Client: My target is bacterial large ribosomal subunit protein uL18: MPNSIESRLRRARQTRAKIAELKVVRLAIHRSNSHIYAQLIDGSGSKVLASASTLEPELRKELPNGGTVTAAAVVGKRVAEKARGLGIETVAFDRSGFKYHGRVKALADAARENGLKF

My starting design is a 66-residue minibinder: GEEELEELSEEEKDEVDLFLRMFRDAAARAGEDPFEAVRALAEYLEREVANPELVRRAYRRWLAEQ

Predicted complex (target, then binder):
């Protein structure tokens, strides 16, 4: 069976090379069984501009199960709202090698619905 | 001292593993200084999350890997 971690890392490397070449703000996603984290990273790749996640005290209280599609959508909306507050409209979506379905897709759809272009 | 002697719950392990993966990705995408990029991310997360002790544990583990 293919090594799923190795395949994810290969996909992430390809996406990150493209983002670095473009010098755009990226929306990076990380998830675990119980949580999802979204962050806006500047064009250099070194600075976190803003973030939203099920790990924040407010969202942990509001969303007792952070491992759901619903929780991912809330995080997507929140990070898009923070991006608007910073004047960021267009981002490159960096799903960190995770496949585009389930919670990752829900987050992305909510972010788009709330003003982010990618 | 600096190290937790008690075993982490499954949820706490999940959080530590998540932060550790985030540190590895920050280091991989850093241009000149991956240690500073990870340190800055750890400092940022400590202010943002409900349980900053787990961020600190993940950061120590990332440092130990280097």
């Amino acid at each position: 069976m293919p090594n799923s971690i190795e395949s994810r890392l290969r996909r992430a490397r390809q996406t990150r090379a493209k983002i670095a070449e473009l010098k755009v703000v990226r929306l990076a996603i990380h998830r675990s069984n119980s949580h999802i984290y979204a962050q806006l990273i500047d064009g250099s790749g070194s600075k976190v501009l803003a973030s939203a996640s099920t790990l924040e005290p407010e969202l942990r209280k509001e969303l007792p199960n952070g491992g759901t599609v619903t929780a991912a959508a809330v995080v997507g909306k929140r990070v898009a709202e923070k991006a608007r507050g910073l004047g960021i409209e267009t981002v490159a979506f960096d799903r960190s090698g995770f496949k585009y379905h389930g919670r990752v897709k829900a987050l992305a759809d909510a972010a788009r619905e709330n003003g982010l272009k990618f | 001292g600096e190290e937790e002697l008690e075993e982490l719950s499954e949820e706490e392990k999940d959080e530590v593993d998540l932060f550790l993966r985030m540190f590895r990705d920050a280091a991989a995408r850093a241009g000149e200084d991956p240690f500073e990029a990870v340190r800055a991310l750890a400092e940022y997360l400590e202010r943002e999350v409900a349980n900053p002790e787990l961020v600190r544990r993940a950061y120590r583990r990332w440092l130990a890997e280097q």

Where does it sit?

Consultant: The binder's first helix lies across target strands carrying His30, Ser32 and Tyr37. Its second helix reaches target Val48 and Ser51, and the following loop meets target Leu55, Pro57 and Arg60. All structures and binding effects here come from computation, not measurement.

Client: Is a design with Glu11 to Asp and Arg21 to Met a stronger binder?

Consultant: Yes, it is predicted stronger and becomes the working design. In the first helix, Glu11 has no steady partner, whereas Asp11 hydrogen-bonds to target His35 and forms a salt bridge with Arg60. Met21 trades arginine's hydrogen bond to the target's Arg31 backbone for packing against His30 and Phe98, rings that suit a flexible nonpolar chain. Either mutation could be responsible.

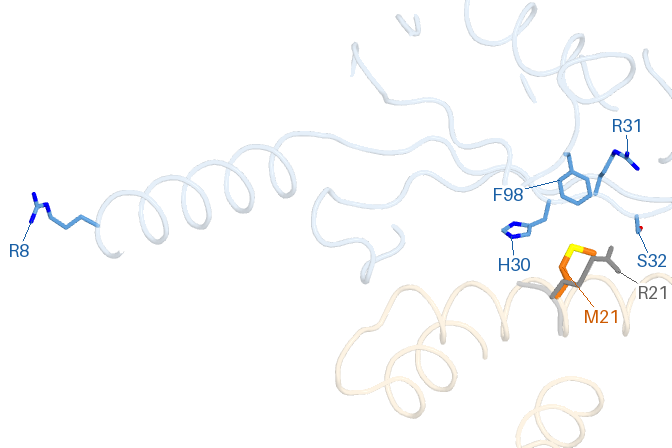
Arg21 to Met, with the old side chain gray, the new one orange, and target residues including His30, Arg31 and Phe98 blue. Each close-up shows one of several predicted models, with close polar atoms joined by dashes; the text goes by what most predictions agree on, which may be fewer bonds.

Client: What is the impact of Asp14 to Leu with Leu18 to Glu?

Consultant: Predicted binding strength falls sharply. In the working design's first helix, Asp14 hydrogen-bonds to target Ser32 and the backbone of Asn33 and Ser34, while Leu18 rests against His30, Arg31 and Ser32. The mutant cannot be placed reliably, perhaps because it loses both a polar anchor and nonpolar packing.

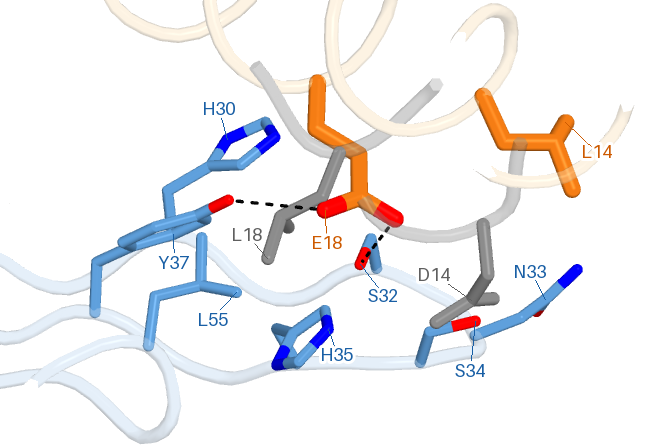
Asp14 to Leu and Leu18 to Glu, with target His30, Ser32, Asn33 and Ser34.

Client: Does Asp14 to Ala with Asp25 to Gly bring stronger binding?

Consultant: No, modelled binding weakens greatly, and no dependable arrangement emerges. Alanine cannot make Asp14's side-chain hydrogen bonds. Glycine removes the side chain that bonds to target His30 and may also loosen the first helix.

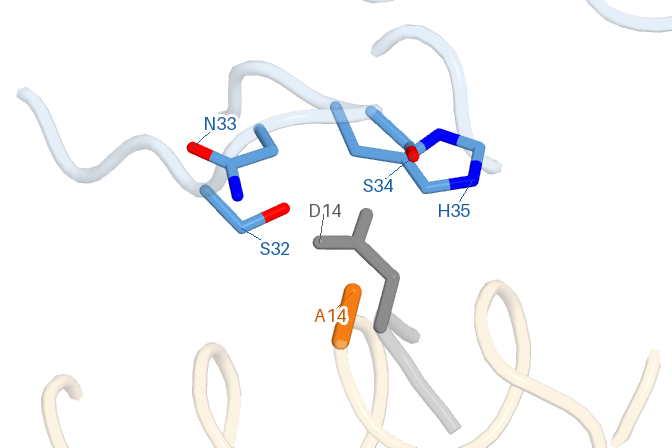
Asp14 to Ala, with target Ser32, Asn33 and Ser34.

Client: Is Glu7 to Gly with Tyr44 to His favourable or unfavourable?

Consultant: Favourable in the predictions, so both join the working design. Binder loop position 7 has no steady contact either way. In the second helix, Tyr44 lies against target Val48, Ala50 and Ser51 and bonds to the Ser51 backbone; the smaller histidine keeps Val48 and hydrogen-bonds to Ser51. Binder Asp11 loses its bonds in this model, so the contacts don't readily explain the gain.

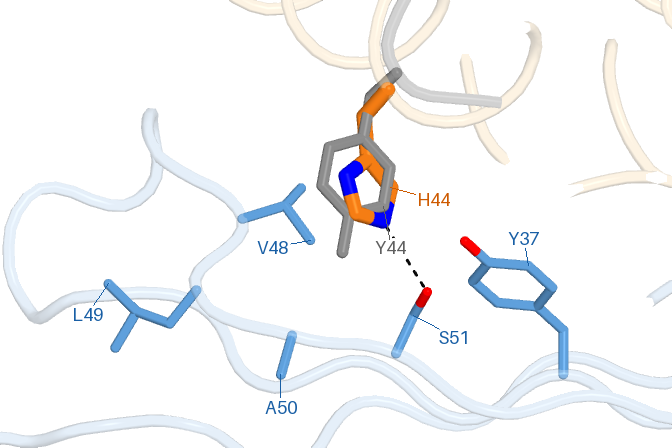
Tyr44 to His, with target Val48, Ala50 and Ser51.

Client: Does a design with Asp25 to Asn and Arg29 to Tyr lose affinity?

Consultant: Yes, much predicted affinity is lost. Asn25 keeps the hydrogen bond to target His30, and Tyr29 removes a positive charge beside target Arg26, which sounds helpful. But the tyrosine only grazes Arg26 and Asp94, and binder Met21 leaves His30. Poorer packing or the loss of Asp25's charge may be the cost.

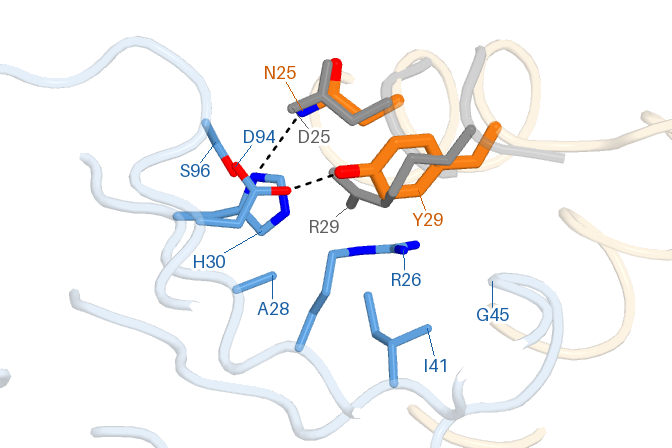
Asp25 to Asn and Arg29 to Tyr, with target Arg26, His30 and Asp94.

Client: Could you check whether Glu15 to Asp gives the target a stronger partner?

Consultant: It gives a weaker one, by prediction. Glu15, in the first helix, both leans on target Leu55 and pairs with Arg60. Aspartate keeps the salt bridge but loses Leu55, and binder Asp14 loses its bond to Ser32. Glutamate's extra carbon seems to supply useful reach.

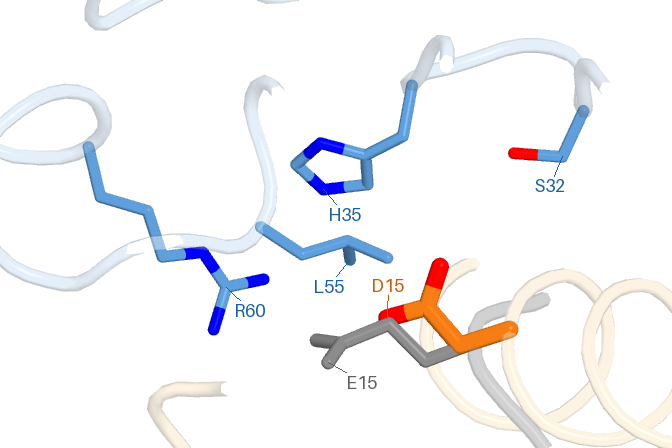
Glu15 to Asp, with target Leu55 and Arg60.

Client: Is the Asp14 to Tyr design stronger than the working design?

Consultant: No, it is predicted far weaker. Tyrosine touches and hydrogen-bonds to target Asn33, but the bond to Ser32 goes, as does binder Leu18's contact there. This turn of the target apparently suits a short acidic group better than a bulky ring.

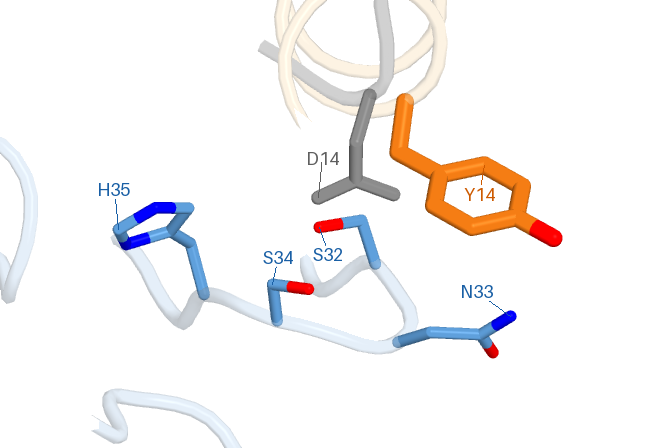
Asp14 to Tyr, with target Ser32, Asn33 and Ser34.

Client: How do Leu18 to Phe and Glu48 to Pro together affect binding?

Consultant: Computed binding strength drops steeply. Phe18 keeps leucine's partners and adds target His35, Tyr37 and Leu55, yet binder Asp14 loses its bond to Ser32. Pro48 removes a negative charge near target Glu56 but makes little contact, and binder Ala50 loses its backbone hydrogen bond to Leu55. The ring may crowd the site, or proline may distort the second helix.

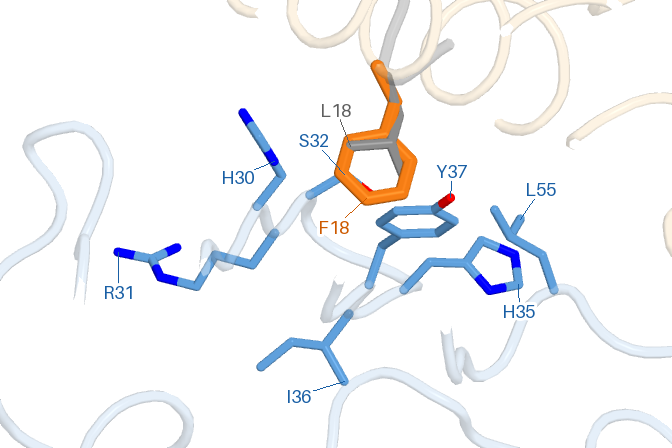
Leu18 to Phe, with target His30, Ser32, His35, Tyr37 and Leu55.

Client: Does Glu15 to Lys with Ala40 to Leu strengthen binding?

Consultant: No, binding is expected to weaken greatly. Lys15 still reaches target Leu55, but puts a positive charge beside Arg60, probably turning attraction into repulsion. In the second helix, Ala40 has no steady contact and leucine merely brushes target Ser46. Binder Ala50 also loses its hold on the target.

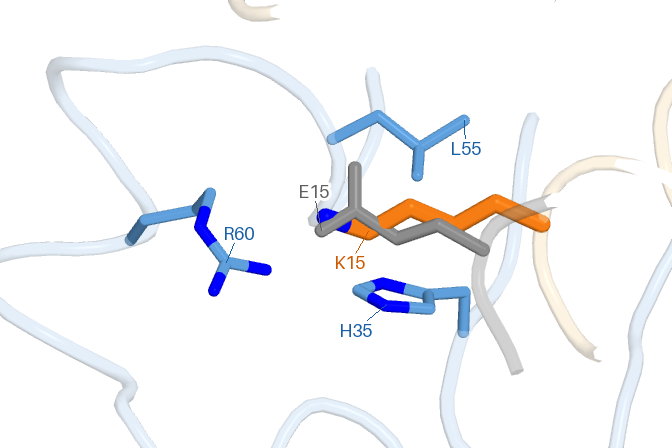
Glu15 to Lys, with target His35, Leu55 and Arg60.

Client: Would you call Leu45 to Met favourable or unfavourable?

Consultant: Strongly favourable, as modelled, and it enters the working design. Both side chains reach from the second helix to target Tyr37. With methionine, binder Phe19 also meets Tyr37 and binder Met22 meets Gln39, though binder Ala50 slips off Arg60. The unbranched chain plausibly lets its neighbours settle around the tyrosine ring.

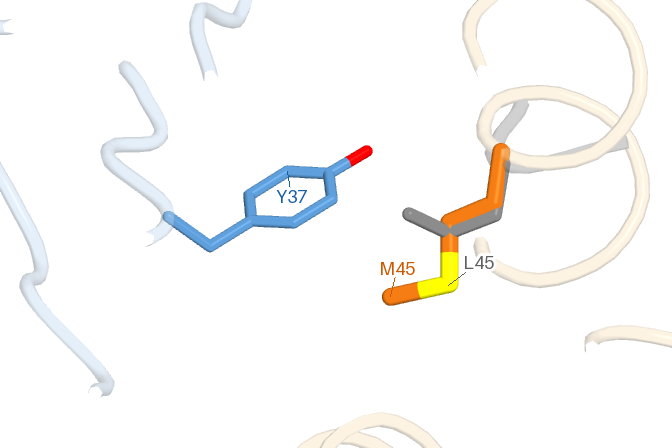
Leu45 to Met, with target Tyr37.

Client: Does Met22 to Glu cost affinity?

Consultant: Yes, the predicted loss is large. Met22 extends from the first helix over target His30, Tyr37 and Gln39. Glutamate gains hydrogen bonds to His30 and Gln39, but binder Leu18 loses Ser32 and binder Phe19 loses Tyr37. The new bonds probably cannot repay the cost of taking a charge out of water.

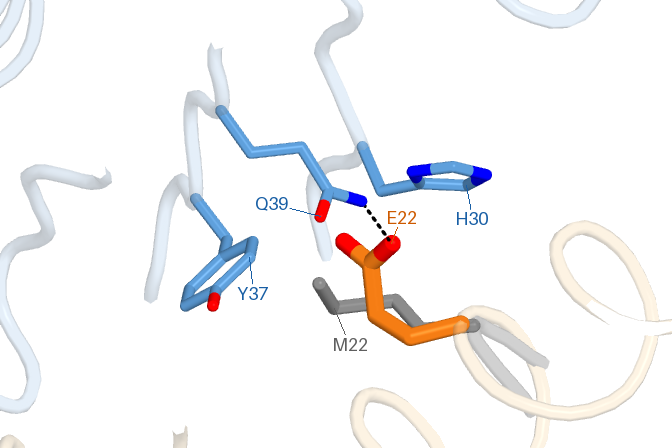
Met22 to Glu, with target His30, Tyr37 and Gln39.

Client: Would Glu15 to Asp with Asp25 to Leu give the target a stronger partner?

Consultant: No, a much weaker one is predicted. Asp15 only skims target Leu55 and Arg60, with no salt bridge. Leu25 still touches target His30 but cannot hydrogen-bond to it. Binder Phe19, Met21 and Met22 all lose some packing, and a new salt bridge from binder Arg29 to target Asp94 apparently falls short of compensating.

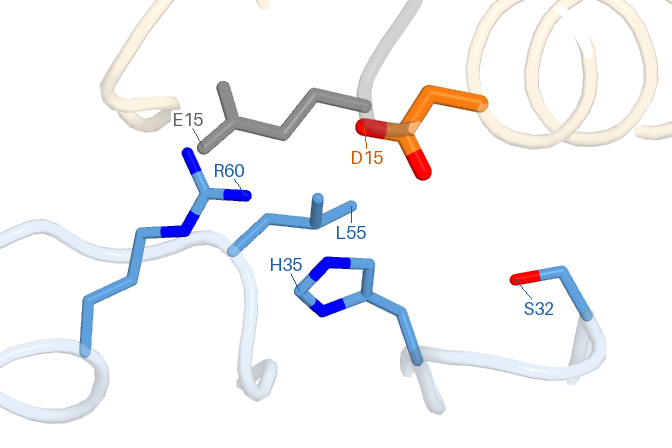
Glu15 to Asp, with target Ser32, His35, Leu55 and Arg60.

Client: Is a design with Asp11 to Leu and Ala50 to Glu stronger?

Consultant: No, it is predicted about equivalent, so the working design stays. There, Asp11 again bonds to target His35 and Arg60, and leucine gives that up. In the binder's loop, Glu50 keeps the backbone bond to Leu55 and forms its own salt bridge with Arg60. The loss and gain may cancel.

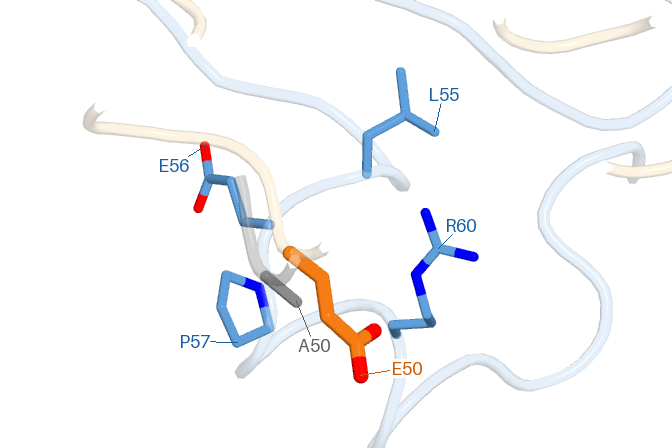
Ala50 to Glu, with target Leu55, Pro57 and Arg60.

Client: What does Leu18 to Tyr do to binding strength?

Consultant: It decreases greatly in the predictions. Tyrosine keeps leucine's contacts, adds target His35 and Leu55, and hydrogen-bonds to the backbone of His30 and Tyr37. However, binder Asp14 loses its bond to Ser32, and binder Phe19 and Met22 lose Tyr37 and Gln39 respectively. The larger side chain seems to gain at its neighbours' expense.

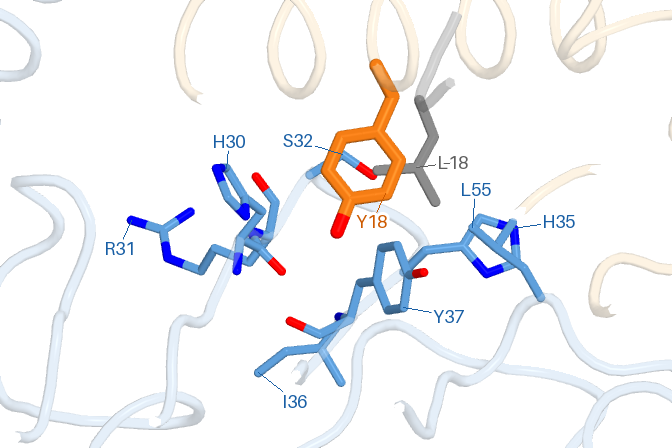
Leu18 to Tyr, with target His30, Ser32 and Tyr37.

Client: Does Asp14 to His with Met22 to Thr bring stronger binding?

Consultant: No, computed binding is far weaker. His14 makes only glancing contact with target Ser32, Asn33 and Ser34, without aspartate's hydrogen bonds. The short, branched Thr22 keeps target His30 and Tyr37 but misses Gln39. Both losses could contribute.

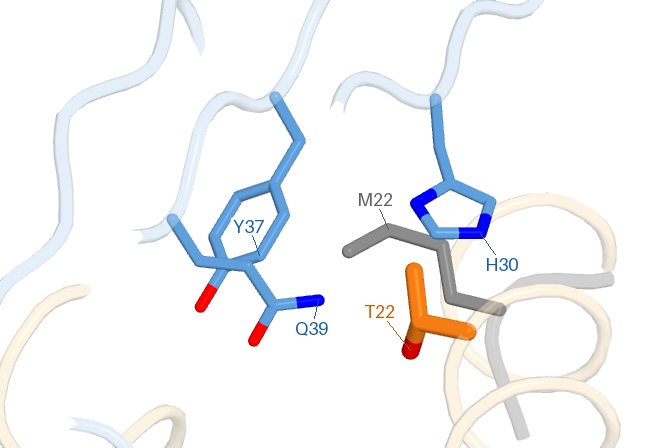
Met22 to Thr, with target His30, Tyr37 and Gln39.

Client: Is Asp11 to His with Leu18 to Tyr favourable or unfavourable?

Consultant: Strongly unfavourable, by prediction. His11 stays near target His35 and Arg60 but lacks aspartate's bonds to them. Tyr18 bonds to the target's His30 backbone, while binder Asp14, Phe19 and Met22 suffer the same losses as with tyrosine alone. That mutation may be enough to explain the result.

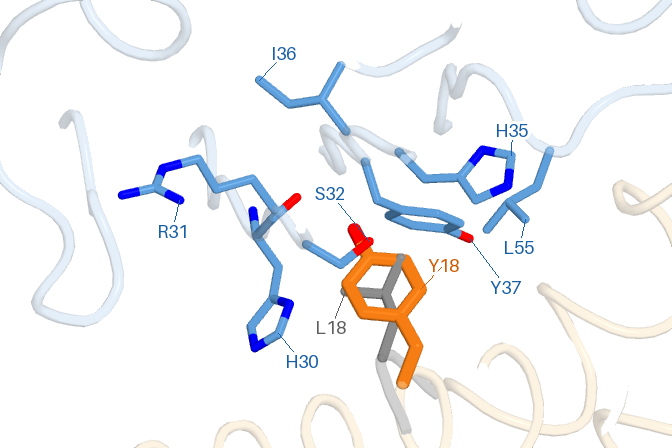
Leu18 to Tyr, with target His30, Ser32, His35 and Leu55.

Client: Which design comes out best overall?

Consultant: The one carrying Glu7 to Gly, Glu11 to Asp, Arg21 to Met, Tyr44 to His and Leu45 to Met. Its interface is modelled with confidence, and it is predicted to bind far better than the start: GEEELEGLSEDEKDEVDLFLMMFRDAAARAGEDPFEAVRALAEHMEREVANPELVRRAYRRWLAEQ

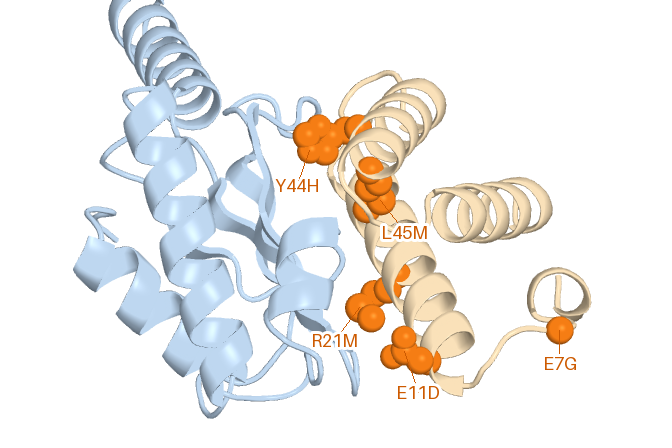
The whole final complex, with the target pale blue, the binder pale orange and side chains that differ from the start as orange spheres.

Client: So what does this target want from a binder?

Consultant: The predictions favour a nonpolar centre of well-fitted side chains: binder Leu18 against target His30 through Ser32, and binder Phe19, Met22 and Met45 around target Tyr37. Met45 is the only gain traced to a single mutation. Binder Met21, beside target Phe98, and binder His44, beside target Ser51, each arrive with another mutation, so their separate worth is uncertain.

Around that centre, the predictions favour acidic binder residues of particular lengths: short Asp14 for the target's turn from Ser32 to Ser34, and longer Glu15 to reach both Leu55 and Arg60. Binder Asp25 at target His30 looks worth keeping, though it changes only in pairs. A further acid for Arg60 seems able to come from binder position 11 or 50.

They disfavour aromatic rings at binder positions 14 and 18, a negative charge at 22, and a shorter or probably a positive side chain at 15. Extra contacts appear to offer little here when they displace those of neighbouring residues.